# Editing an antibody Fv against the ATP synthase epsilon chain

The target was the ATP synthase epsilon chain of *Legionella pneumophila*: MSITTHLDIVSAEHEIFSGVVELVVATGELGEIGITPGHAPLLTVLRPGEVRITLQGGTQDIYYVQGGMLEVQPHCVTILADVAERAEHLDEAAALAAKAKAEAAIASKGGDIDYSVAAAELARAVAQIRAIQKTRKKMK

The starting binder was an antibody Fv: VH: EVQLVESGAEVKKPGSSVKVSCKASGYSFRESAIHWVRQAPGQGLEWMGGIVPVIGFPYYAQKFQGRVTITADESTSTAYMELSSLRSEDTAVYYCARTEYTDGLLDIVWGQGTTVTVSS VL: QSALTQPASVSGSLGQSVTISCTGTSSNIGGGYAVSWYQQHPGKAPNLMIYENKRPSGVSNRFSGSKSGNTASLTISGLQAEDEADYYCSSSKSIFSRVFGGGTKLTVL

The site lay mostly on target strands, where nonpolar L42, L43, V45, M69 and L80 were accompanied by polar D8, E71 and Q73, with loops supplying P41 and P74. All structures and outcomes here were predictions, with no affinity measurements behind them.

Each mutant was compared with the parent, the best design up to that point. Numbering runs sequentially along each chain.

## Light-chain S94→N

This edit was computed to be favorable, and the mutant became the parent. In CDR-L3, asparagine rested against target T78 as serine had. Elsewhere, heavy-chain R30 lost its salt bridge to target E29, and heavy-chain Y101 its packing against target E71. These contacts did not explain the gain.

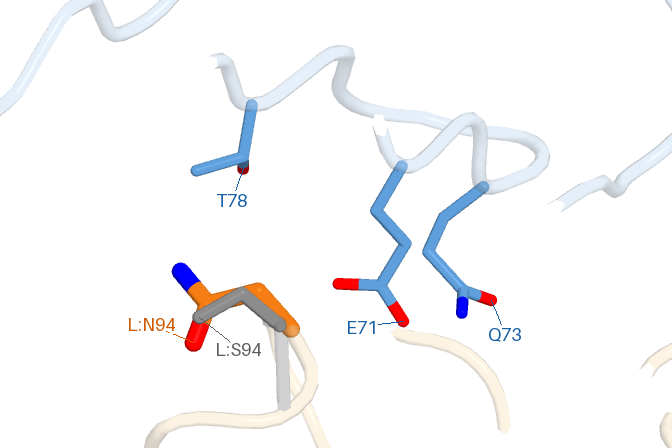
Light-chain S94→N, with the old side chain in gray, the new one in orange and target E71, Q73 and T78 in blue. Here and below, any dashes link polar atoms that lie close in one sampled model; only those that persist from model to model count as bonds in the text.

## Light-chain Y51→Q + I95→Q

The two glutamines were computed to be strongly unfavorable. In the parent, framework Y51 lay against target P41 and hydrogen-bonded to target Q73. In CDR-L3, I95 contacted target L43 and E71, with a backbone hydrogen bond to the latter. The mutant could not be placed reliably on the target. Loss of nonpolar packing was a plausible cause, at either position or both.

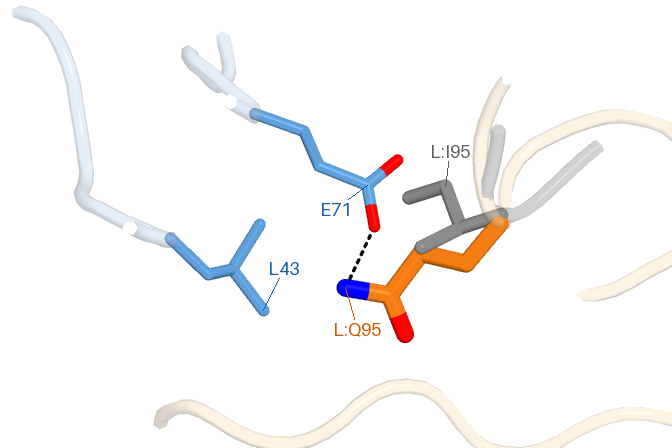
Light-chain I95→Q beside target L43 and E71.

## Light-chain F96→R

Arginine at this CDR-L3 position was computed to be favorable and was carried forward. Phenylalanine had contacted target L80, whereas arginine reached both L80 and V10, suggesting that its long side chain suited this surface despite the charge. Heavy-chain contacts also shifted: V54 gained target M69, F57 traded target L80 and D82 for S11, and Y59 left target L80.

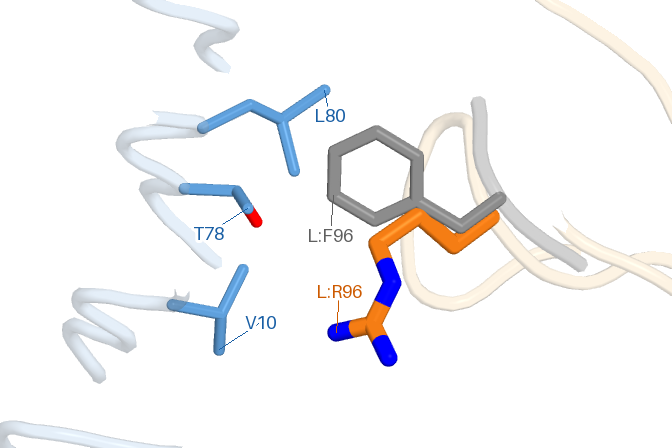
Light-chain F96→R with target V10, T78 and L80.

## Heavy-chain F57→P

Proline in CDR-H2 was computed to be unfavorable, so the parent stood. Phenylalanine had covered target S11 and A12, but proline kept only A12. Heavy-chain V54 also lost target M69, and light-chain I95 lost target L43. Proline's short reach or its constraint on the backbone may have been responsible.

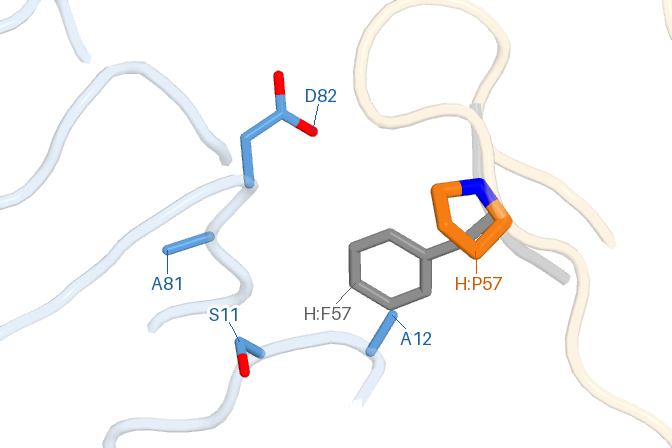
Heavy-chain F57→P with target S11, A12, A81 and D82.

## Heavy-chain A33→D

This CDR-H1 edit was computed to be strongly unfavorable. Alanine had only grazed target L43, yet aspartate left no dependable model of the complex. A carboxylate is costly to strip of water, and a neighboring leucine probably offered nothing in return.

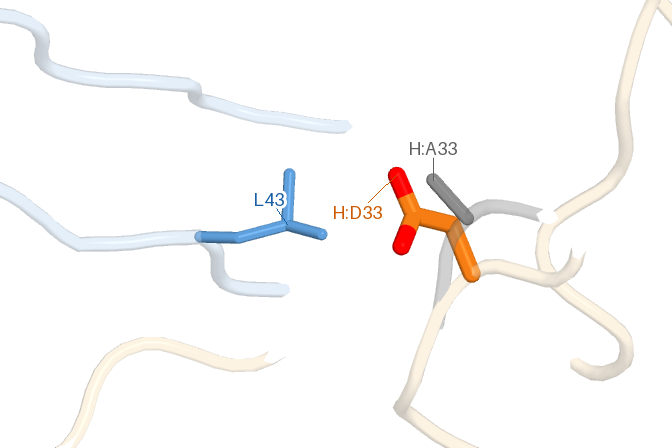
Heavy-chain A33→D near target L43.

## Light-chain G32→D + R98→W

Together these edits were computed to be unfavorable. In CDR-L1, G32 had brushed target H75, and aspartate brushed both H6 and H75. Neither residue at CDR-L3 position 98 held a steady target contact.

Light-chain Y51 exchanged target P41 and its Q73 hydrogen bond for P74, and light-chain I95 lost target L43. New contacts, from light-chain E52 to target H75 and heavy-chain Y101 to target E71, apparently did not compensate. Neither edit could be singled out.

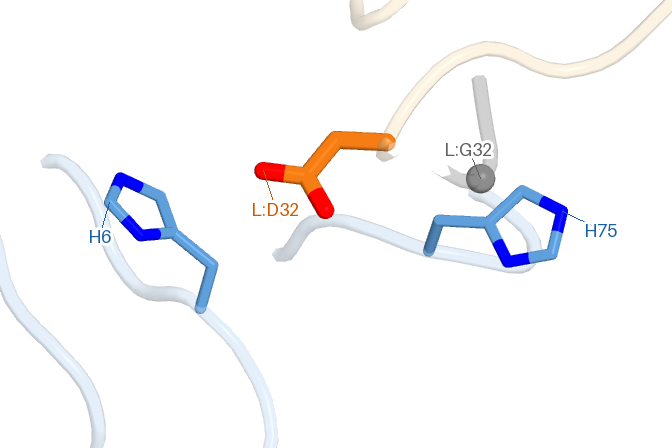
Light-chain G32→D with target H6 and H75.

## Heavy-chain Y101→K

Lysine here was computed to be highly unfavorable. The CDR-H3 tyrosine had spread across target P41, L42 and L43 while hydrogen-bonding to Q73. With lysine, no credible binding arrangement emerged. A flexible, charged chain presumably could not replace a broad ring on this nonpolar patch.

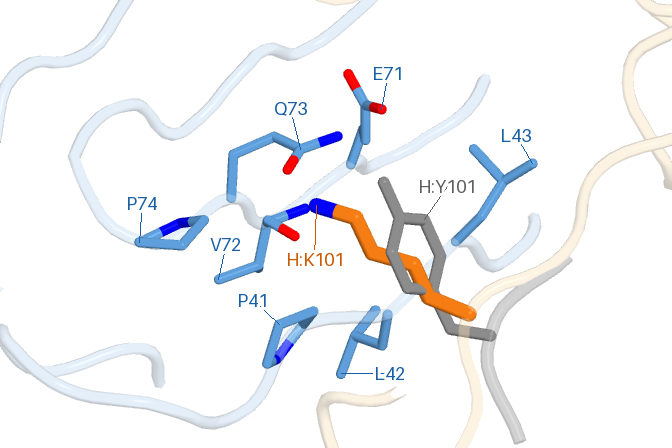
Heavy-chain Y101→K laid onto the parent's pose, with target residues including P41, L42, L43 and Q73.

## Heavy-chain E31→K + G104→R

The pair was computed to be unfavorable. In CDR-H1, E31 had sat near the like charge of target E29. Lysine turned this into a salt bridge and kept the packing against target V45. In CDR-H3, G104 had lightly touched target A40 and P41, while arginine found no lasting partner. Heavy-chain Y101 gained packing against target E71 and Q73.

These apparent gains did not explain the result. Replacing glycine may have strained its loop, but that edit was not tested alone.

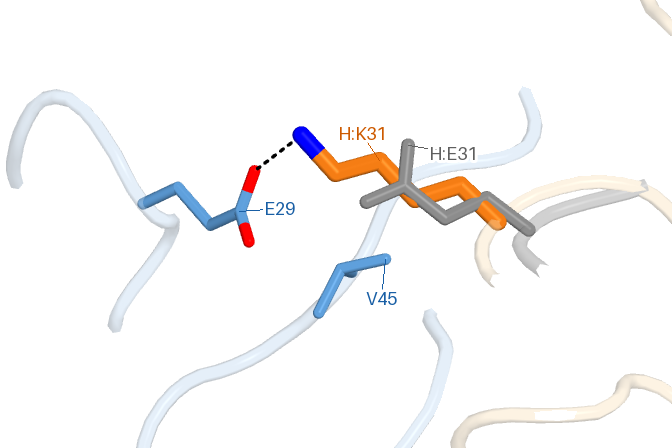
Heavy-chain E31→K with target E29 and V45.

## Heavy-chain G104→T + light-chain Y51→E

This combination was computed to be strongly unfavorable. It replaced the glycine bordering target A40 and P41, along with the tyrosine that engaged target P41 and Q73, and the binder's placement became uncertain. Both positions had appeared in earlier unfavorable pairs, which suggested, without proving, a need for the small residue and the aromatic ring.

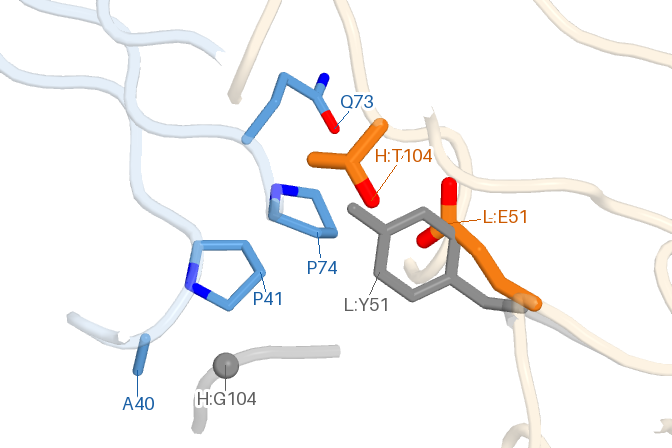
Heavy-chain G104→T + light-chain Y51→E laid onto the parent's pose, with target A40, P41, Q73 and P74.

## Heavy-chain E100→F + light-chain A34→L

These larger, nonpolar residues were computed to be highly unfavorable. In CDR-H3, E100 had skimmed target L43, but phenylalanine made no consistent contact. In CDR-L1, A34 had rested on target P74, whereas leucine merely grazed target Q73. One or both side chains may have been too bulky to fit.

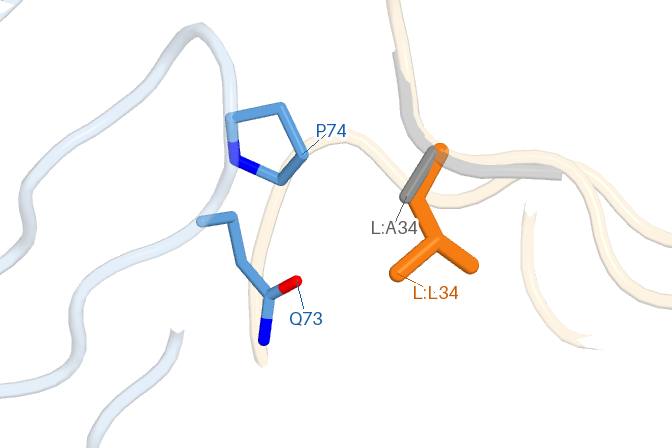
Light-chain A34→L with target Q73 and P74.

## Light-chain G32→Y + A34→S

Computed to be favorable, this CDR-L1 pair joined N94 and R96 in the parent's light chain. Tyrosine lay against target H6, where glycine had only brushed target H75. Serine replaced alanine's packing against target P74 with a hydrogen bond to target Q73.

Heavy-chain F57 moved from target S11 to A81 and D82, and heavy-chain Y101 regained packing against target E71. Meanwhile, heavy-chain V54 lost its packing against target M69, and light-chain Y51 left target P41. The new ring contact, the new hydrogen bond or both could have supplied the benefit.

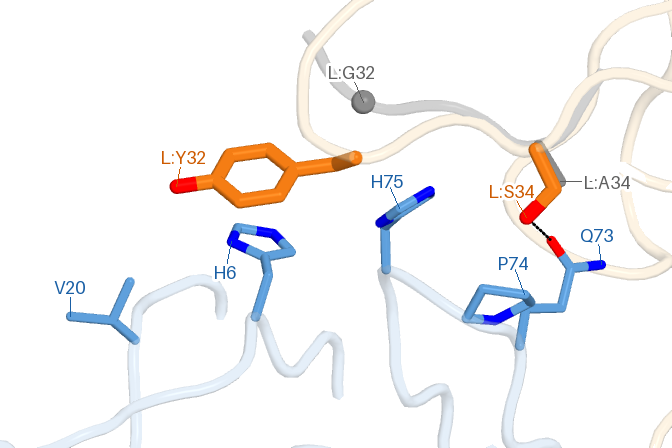
Light-chain G32→Y + A34→S, with the old binder laid onto the new pose beside target H6, V20, Q73, P74 and H75.

## Heavy-chain Y101→F

Removing the tyrosine hydroxyl was computed to be unfavorable. Phenylalanine contacted target P41, L42 and Q73, but lacked the hydrogen bonds to E71 and Q73 and the packing against L43 and E71. Taken with the lysine mutant, this suggested that both the ring and its hydroxyl contributed.

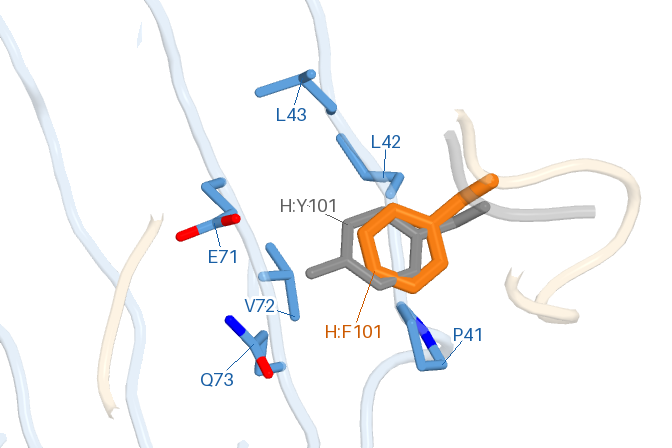
Heavy-chain Y101→F with target P41, L42, L43, E71, V72 and Q73.

## Heavy-chain F57→K

This edit was computed to be roughly neutral and was not kept. Phenylalanine had contacted target A12, A81 and D82, while lysine lay against D82 and formed a salt bridge with it. The charge pair may have offset the lost packing, so unlike proline, lysine appeared an adequate substitute.

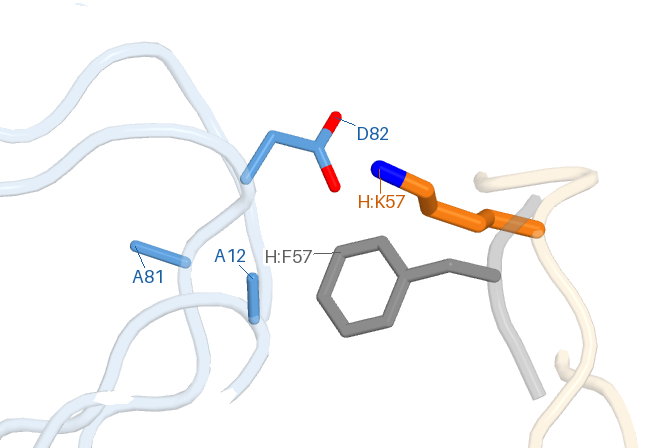
Heavy-chain F57→K with target A12, A81 and D82.

## Heavy-chain I55→F

The computed effect of this CDR-H2 edit was about neutral, and isoleucine stayed. Phenylalanine preserved the contacts with target G68 and M69 and added L80 and A81. The site seemed to have room for a ring, but wider contact brought no predicted advantage.

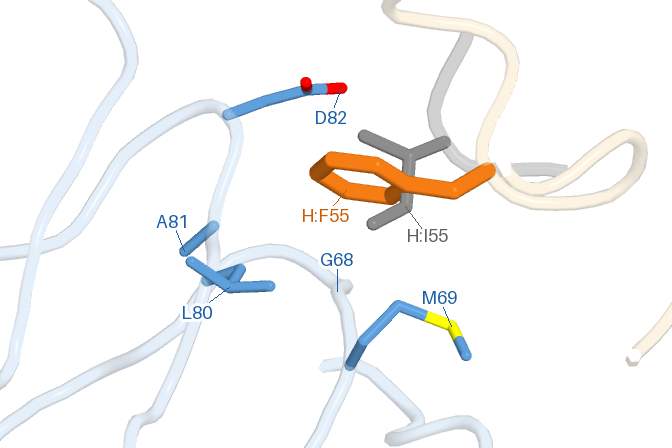
Heavy-chain I55→F with target G68, M69, L80, A81 and D82.

## Heavy-chain E31→I + light-chain K93→W

This mutant was computed to be strongly unfavorable. Isoleucine kept the contact with target V45 and removed the like charge near target E29. In CDR-L3, tryptophan kept target C76 and added H6, but replaced lysine's salt bridge to target D8 with a hydrogen bond.

Elsewhere, packing was gained at target M69 and P41 and lost at D82 and E71. The missing salt bridge was a plausible cause, although the two edits were not separated.

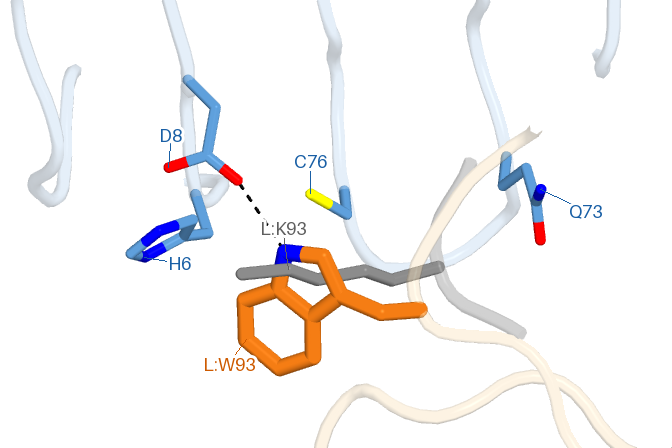
Light-chain K93→W with target H6, D8, Q73 and C76.

## Heavy-chain V54→T

Threonine was computed to be essentially neutral, leaving the parent unchanged. Both residues made only glancing contact from CDR-H2 with target V45 and M69. Their similar shapes and marginal role probably made the added hydroxyl unimportant.

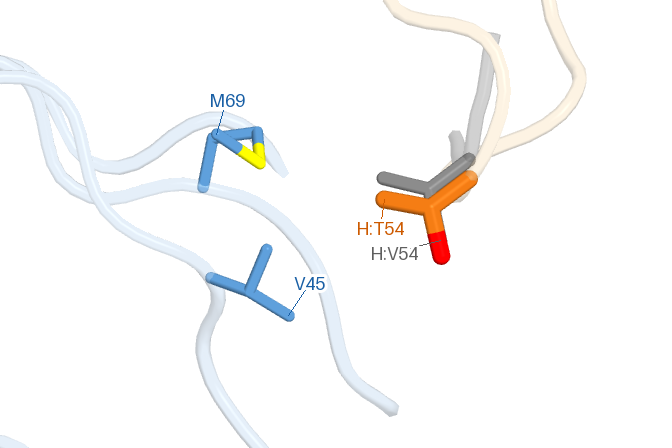
Heavy-chain V54→T with target V45 and M69.

## Light-chain G32→Y + A34→S + S94→N + F96→R

The best design overall carried these four edits: VH: EVQLVESGAEVKKPGSSVKVSCKASGYSFRESAIHWVRQAPGQGLEWMGGIVPVIGFPYYAQKFQGRVTITADESTSTAYMELSSLRSEDTAVYYCARTEYTDGLLDIVWGQGTTVTVSS VL: QSALTQPASVSGSLGQSVTISCTGTSSNIGGYYSVSWYQQHPGKAPNLMIYENKRPSGVSNRFSGSKSGNTASLTISGLQAEDEADYYCSSSKNIRSRVFGGGTKLTVL

It was computed to be far more favorable than the start, with moderate confidence in its predicted interface. In this model, light-chain N94 also hydrogen-bonded to target T78, and heavy-chain R30 again paired with target E29.

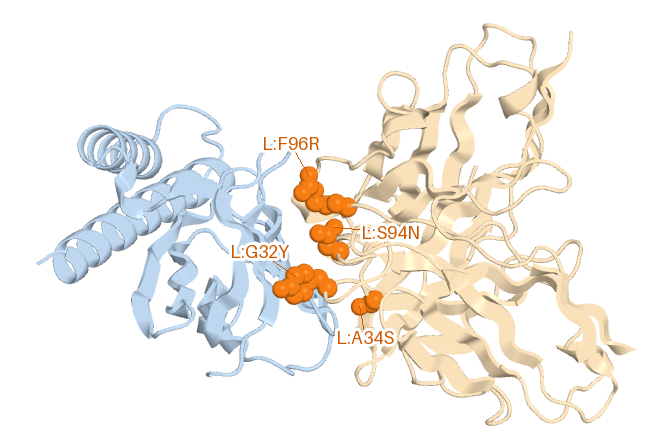
The final complex, with the target in pale blue, the binder in pale orange and side chains differing from the start as orange spheres.

The predictions favored tyrosine at heavy-chain 101, with its ring on target P41, L42 and L43 and hydrogen bonds to E71 and Q73. On the light chain, they favored asparagine at 94 against target T78 and a long arginine at 96 across target V10 and L80. Aromatic light-chain Y32 and small, polar S34 were favored as a pair, facing target H6 and Q73. Paired edits gave more tentative support for keeping light-chain Y51 aromatic, I95 nonpolar and K93 positive opposite target D8.

The heavy chain tolerated threonine at 54, phenylalanine at 55 and lysine at 57. The predictions argued against heavy-chain aspartate at 33, proline at 57, and lysine or phenylalanine at 101. Less certainly, they also argued against added bulk at heavy-chain 100 and 104 or a large side chain at light-chain 34.